# Designing a nanobody against a rosid CBS domain-containing protein

The nanobody covers a surface made of two helical stretches and an adjoining loop, where hydrophobic side chains lie near charged ones and exposed backbone. The target is a CBS domain-containing protein from rosids, and the sequence shown may be just one domain of it.

Target sequence: MVALRIEVLLGFNKSMLSPYLLPQVLPGNPIERIMLPLETVRPLSGSLELKKVVMRLYREPVVPIIDDWGSCIGLLHREDCCEMNAPLSTMMRSPPPCVTTTTSIGHVVDLVLKKKYKMVIVVKHNNLNGTTHGSRAVGVFTAE

Starting nanobody: EVQLVESGGGLVQAGGSLRLSCVASGITLGNSINAWYRQPPGNERDWVATIDSRNTYYADSVKGRFTVSRDNAKNTLYLQMNSLEPEDTATYYCWDFKKNIWGQGTLVTVSS

Co-folded model of the target and the binder:
């Protein structure tokens, strides 16, 4: 697991990251180069009750929420959890903030800082004949 | 600084009652989920009771004898413990889910 902290990206200096470091963290590179794949963050079903996942939220202050078809429908923040018997979907923030796989790292960092997001969902558009036909969540970027 | 401070513990005879308090500072309890846990001597920390925005919940071993409540004006969590048994002897901790913090604990000793 390699999750780059936002403070590292903020201190990003192109000369410091040239041939001696990981060039994939340059601000001009697409976010997909550094995102965490969605499956690795183990999204939770929105139909689960909070009481079933208390220990998960004990250590992870933000978790992606999926529906029965695996689509990401929101983000659950620990600070918004208030009812033990409630489904997670009733306490989640929806829709989740999204960027595409090709959004630059620099733009994502700026968005996160400006909006104070803790997590952003990375989506991939399905393009047919040059027209976007839906999207799916493929990863996350976290501001930890 | 966010802090939880328990008080009200002490020595009591079996069958007696105690009321524990947990005063919060730096956080508002009224929109959070709060719980009491206890750690018997030489044992793991066990869940006792939880209060959320709508309901209270209890471990089977304390149901009917213990009552958890909150006073939002005083930002204080309470545990009313009645019909105490020697098996209730433990250090009692309060916990806040939103900030994931624990108090320092208050010792309850129930003598036979």
């Amino acid at each position: 697991m390699v999750a780059l902290r936002i403070e590292v990206l903020l201190g990003f200096n192109k000369s410091m990251l040239s041939p001696y470091l990981l060039p994939q963290v340059l601000p001009g590179n697409p976010i997909e180069r550094i995102m965490l794949p969605l499956e690795t963050v183990r999204p939770l079903s929105g139909s689960l009750e909070l009481k079933k996942v208390v220990m998960r939220l004990y250590r992870e202050p933000v978790v992606p929420i999926i529906d029965d078809w695996g689509s990401c429908i929101g983000l659950l923040h620990r600070e918004d959890c208030c009812e033990m018997n409630a489904p997670l979907s009733t306490m989640m923030r929806s829709p989740p903030p999204c960027v595409t796989t090709t959004t630059s790292i620099g733009h994502v960092v700026d968005l996160v800082l400006k909006k104070k997001y803790k997590m952003v969902i990375v989506v991939k558009h399905n393009n047919l004949n040059g027209t976007t036909h839906g999207s799916r969540a493929v990863g996350v970027f976290t501001a930890e | 600084e966010v802090q939880l401070v328990e008080s009200g513990g002490g020595l009591v005879q079996a069958g007696g009652s105690l009321r524990l308090s947990c005063v919060a500072s730096g956080i508002t309890l009224g929109n959070s989920i709060n719980a009491w846990y206890r750690q018997p001597p030489g044992n793991e920390r066990d869940w006792v009771a939880t209060i959320d925005s709508r309901n209270t919940y209890y471990a089977d071993s304390v149901k009917g004898r213990f009552t958890v409540s909150r006073d939002n004006a005083k930002n204080t969590l309470y545990l009313q413990m009645n019909s105490l048994e020697p098996e209730d002897t433990a250090t009692y901790y309060c916990w806040d889910f939103k900030k994931n913090i624990w108090g320092q604990g208050t010792l309850v000793t129930v003598s036979s």

All structures and binding outcomes here are computational estimates, and none has been measured. Residues are numbered sequentially along each chain, not by an antibody scheme, and belong to the binder unless marked as the target's. Each trial edits the running best and is compared with it.

## Trial 1: Asn31→Arg + Ile33→His

What happens when CDR1 takes an arginine and a histidine together?

Result: The variant greatly underperforms the starting design in silico. Asn31 only grazes target Cys82, whereas Ile33 rests against Cys81, Cys82 and Met84 in the target's loop. The variant cannot be placed reliably on the target. A polar ring may suit that sulfur-rich patch poorly, but the two edits cannot be judged separately.

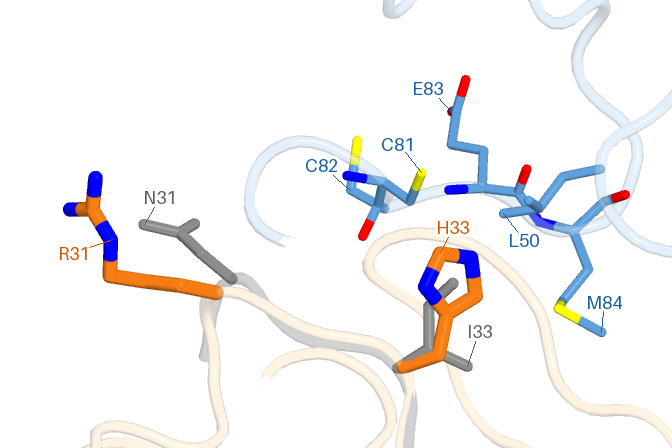
Asn31→Arg + Ile33→His laid onto the earlier pose, with old side chains gray, new ones orange and target residues, including Cys81, Cys82 and Met84, blue. In every panel, a dashed line is a polar contact in that particular model; a bond that most other predictions lack is treated as absent in the text.

## Trial 2: Ile33→Trp

How does tryptophan fare at position 33?

Result: The edit is computed to be highly unfavorable, and no dependable binding pose emerges. Tryptophan is hydrophobic, but its double ring may be too large for the space isoleucine fills against the target's loop.

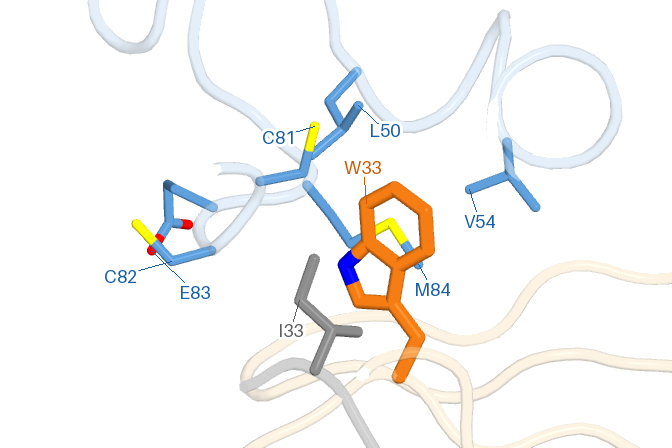
Ile33→Trp beside target Leu50, Val54 and Cys81 through Met84.

## Trial 3: Ile33→Gln

What about a flexible, polar glutamine there?

Result: The modelled interaction gets much weaker, and the binder's placement becomes uncertain. An amide set against the target's cysteines and methionine would plausibly give up water without finding good hydrogen-bond partners.

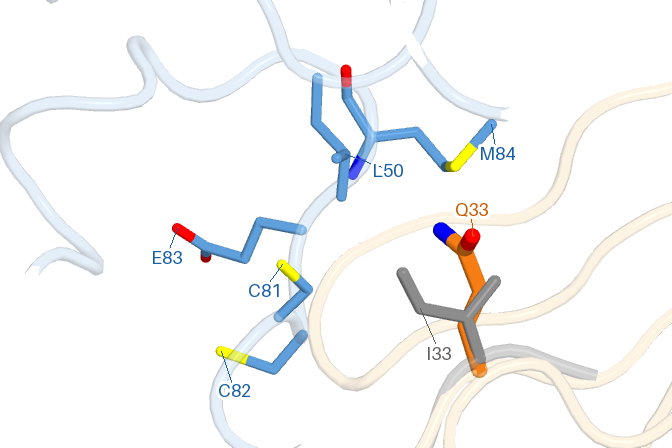
Ile33→Gln laid onto the earlier pose, near target Cys81, Cys82 and Met84.

## Trial 4: Ile33→Thr

Threonine branches near the backbone, as isoleucine does, so how do they compare?

Result: Threonine is expected to reduce affinity sharply. There is no trustworthy pose to inspect, but a shorter side chain bearing a hydroxyl probably offers the target's loop too little nonpolar surface.

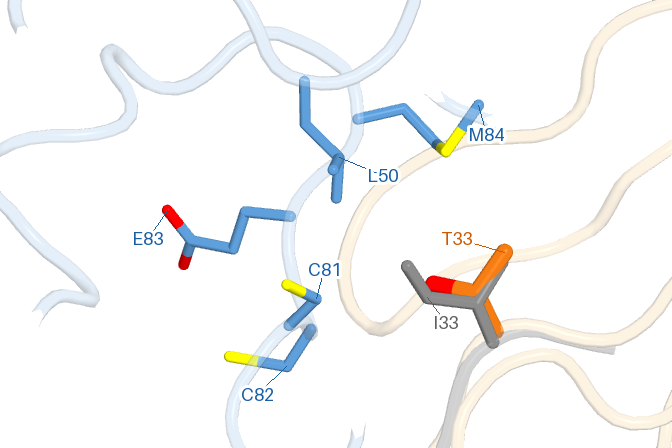
Ile33→Thr with target Leu50 and Cys81 through Met84.

## Trial 5: Ile33→Phe

What does a wholly nonpolar ring do at this position?

Result: Phenylalanine underperforms by a wide margin in silico, again without a reliable pose. Hydrophobicity alone seems insufficient, which suggests that shape matters too. The starting design remains the running best.

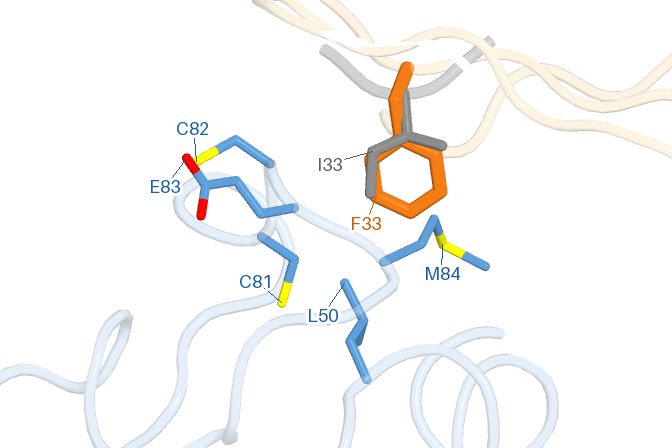
Ile33→Phe near target Cys81, Cys82 and Met84.

## Trial 6: Asn31→Gly + Trp95→Met

What follows from removing a CDR1 side chain and slimming one in CDR3?

Result: The pair is computed to be favorable, and both edits enter the running best. Gly31 only brushes target Cys81 and Cys82. Trp95 lay against target Tyr58, while Met95 has no consistent contact. However, Phe97 now reaches that tyrosine, and Asn100 gains a hydrogen bond to it. Removing the bulky ring may let these neighbors settle closer, though neither edit can be credited alone.

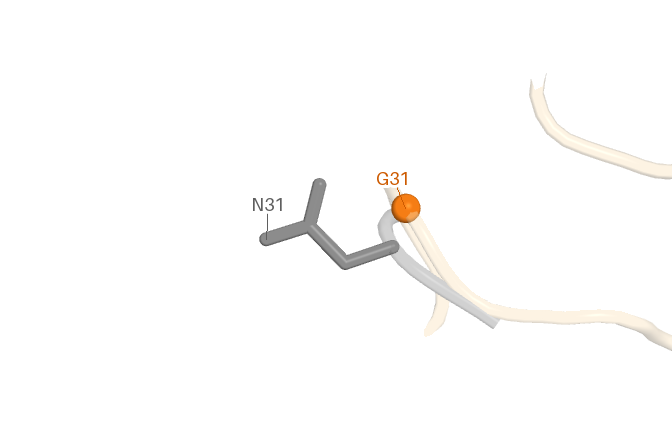
Asn31→Gly, with no target residue near enough to be drawn.

## Trial 7: Gly31→Asp

Does a negative charge at position 31 make a difference?

Result: The modelled interaction is essentially unchanged, so Gly31 stays. Aspartate loses glycine's faint contacts, and the newly gained hydrogen bond from Asn100 to target Tyr58 disappears. Neither loss appears to matter much.

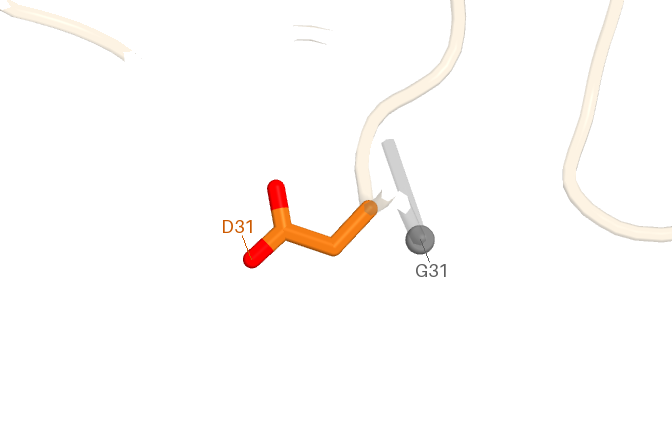
Gly31→Asp, with no target residue within drawing range.

## Trial 8: Ile33→Leu + Ser53→Gly

How does isoleucine's isomer fare alongside a glycine in CDR2?

Result: The combination is expected to reduce affinity greatly and is dropped. In the running best, Ile33 sits on the target's loop, and Ser53 hydrogen-bonds to the backbone of target Cys82 through both its backbone and its side chain. The variant has no convincing pose. Altered branching, a more flexible CDR2 or both could be responsible.

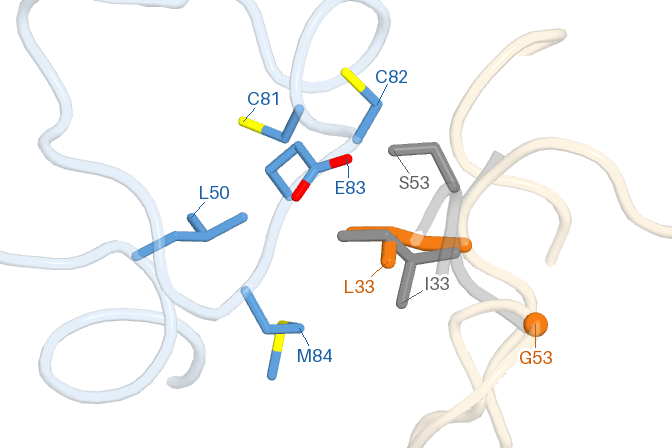
Ile33→Leu + Ser53→Gly by target Cys81 through Met84.

## Trial 9: Tyr57→His

What if this CDR2 tyrosine gives way to a smaller ring?

Result: The edit is computed to be about neutral, and Tyr57 is retained. Tyrosine touches target Met84 and Asn85 and hydrogen-bonds to the latter. Histidine keeps only the methionine contact, suggesting that target Asn85 contributes little.

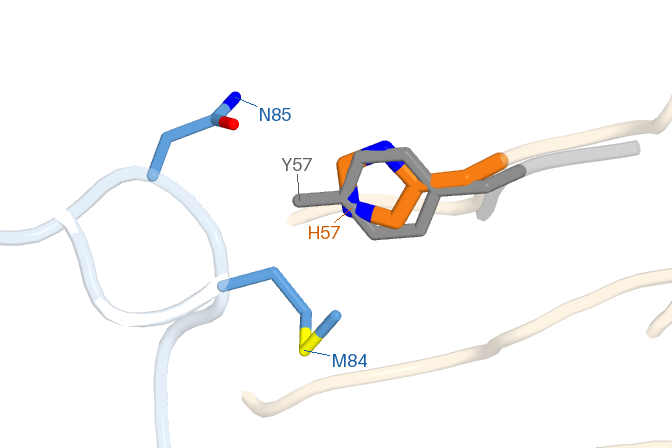
Tyr57→His next to target Met84 and Asn85.

## Trial 10: Asp52→Trp

How does CDR2 respond when a small acid becomes a large aromatic?

Result: The modelled interaction gets far weaker, so Asp52 stays. Aspartate lies against target Glu83 and Met84 and hydrogen-bonds to the methionine's backbone. Tryptophan cannot accept such a bond and may crowd the loop, although its pose is too uncertain to confirm this.

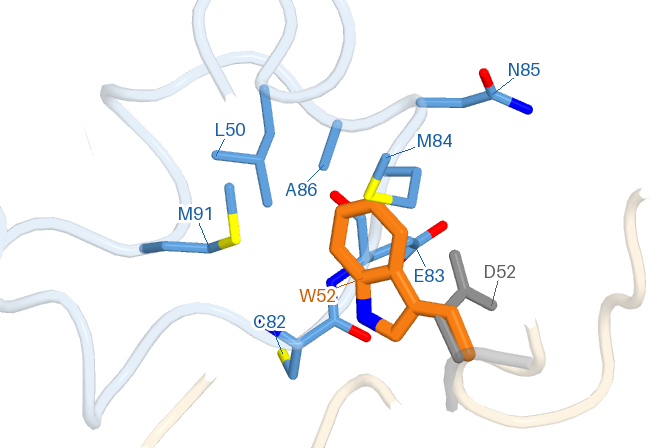
Asp52→Trp laid onto the earlier pose, among target residues including Cys82 through Ala86.

## Trial 11: Arg54→Lys + Phe97→Ile

What comes of swapping one positive residue and one hydrophobic residue for others of their kind?

Result: The variant underperforms heavily in silico and is set aside. Arg54 forms a salt bridge with target Glu83, while Phe97 nestles among target Val54, Leu57, Tyr58, Arg78 and Cys81. No reliable pose is found after the swap. Lysine may pair less well, or isoleucine may underfill the ring's space; this trial cannot say which.

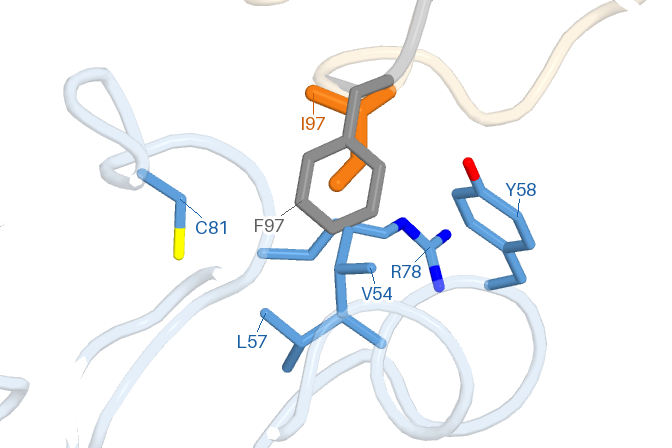
Phe97→Ile among target Val54, Leu57, Tyr58, Arg78 and Cys81.

## Trial 12: Ser53→Val

What happens when this CDR2 serine becomes a branched, nonpolar valine?

Result: Valine outperforms serine in silico and joins the running best. The hydroxyl's hydrogen bond to target Cys82 is gone, but the bond between the two backbones survives, and valine presses against the cysteine. Nonpolar contact seems worth more here than the hydroxyl, and branching may also steady the backbone.

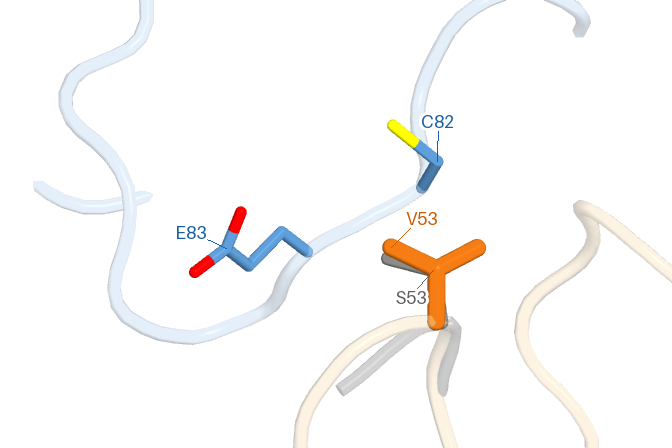
Ser53→Val beside target Cys82 and Glu83.

## Trial 13: Met95→Thr

How does a short, polar side chain fare at position 95?

Result: It performs about equally in silico, so Met95 remains. Unlike methionine, threonine hydrogen-bonds to target Tyr58, but framework residue Trp102 loses its own bond to that tyrosine. Phe97 also picks up contact with target Leu50. The gains and the loss may roughly cancel.

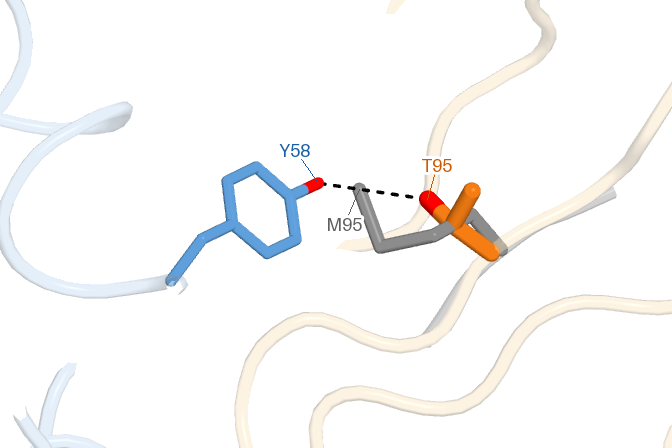
Met95→Thr with target Tyr58.

## Trial 14: Lys98→Arg

Does it matter which positive side chain occupies this CDR3 position?

Result: Arginine is expected to enhance affinity and is carried forward. In the running best, Lys98 only leans on target Glu79. Arg98 touches target Glu79 and Asp80 and hydrogen-bonds to the backbones of both and of target Cys81. Its own backbone bonds to target Arg78, while Tyr57 loses its packing against target Asn85. Arginine's broad guanidinium group probably suits the carbonyls at this helix end, since it can donate to several at once.

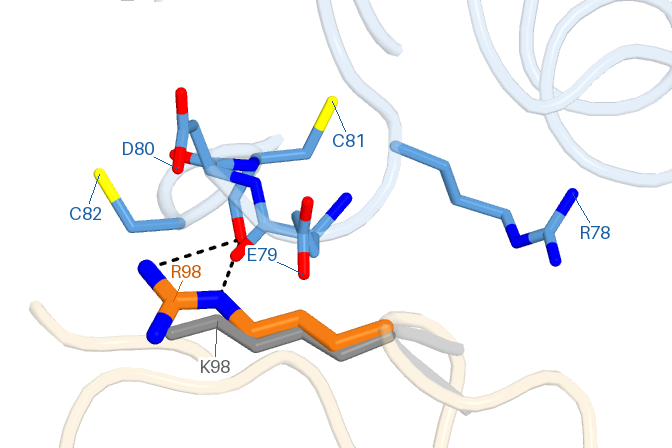
Lys98→Arg along target Arg78 through Cys82.

## Trial 15: Phe97→Val

What does valine do in place of this CDR3 ring?

Result: The edit is computed to be strongly unfavorable, and Phe97 is kept. Valine still reaches target Val54 and Tyr58 but loses target Leu57, Arg78 and Cys81, including the backbone hydrogen bond to that arginine. Trp102 also loses its bond to target Tyr58. New contacts from Tyr57 to target Asn85 and from Met95 to target Tyr58 do not compensate. The ring apparently bridges the two helical stretches, which valine is too short to do.

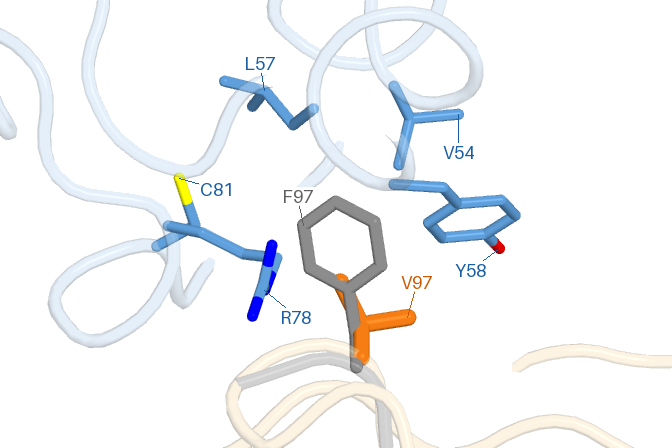
Phe97→Val with target Val54, Leu57, Tyr58, Arg78 and Cys81.

## The overall best design

The best design carries Asn31→Gly + Ser53→Val + Trp95→Met + Lys98→Arg. It far outperforms the start in silico, and its interface is predicted with confidence.

Final sequence: EVQLVESGGGLVQAGGSLRLSCVASGITLGGSINAWYRQPPGNERDWVATIDVRNTYYADSVKGRFTVSRDNAKNTLYLQMNSLEPEDTATYYCMDFRKNIWGQGTLVTVSS

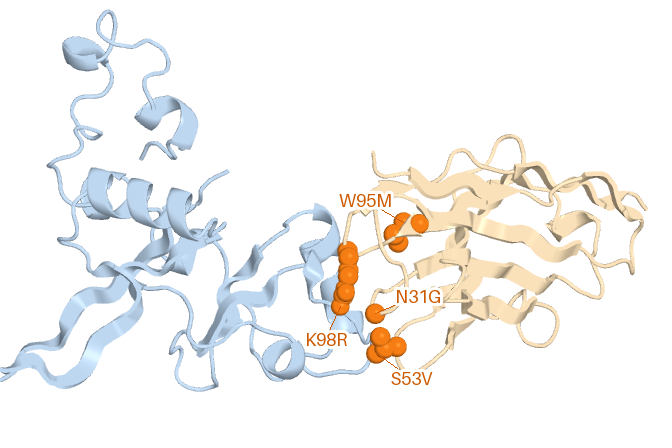
The whole final complex, with the target pale blue, the binder pale orange and side chains that differ from the start as orange spheres.

## What this target wants from a binder

Along the target's loop, the predictions favor compact side chains: isoleucine at binder position 33, valine at 53 against target Cys82, and aspartate at 52 to bond to the backbone of target Met84. Arg54 supplies a salt bridge to target Glu83, though its value is not tested alone.

Across the helices, they favor phenylalanine at 97 to span the site and arginine at 98 to engage exposed backbone, with Asn100 and Trp102 bonding to target Tyr58. Positions 31, 57 and 95 appear more tolerant.

The predictions argue against aromatic or polar residues at 33, tryptophan's bulk at 52 and a small branched side chain at 97.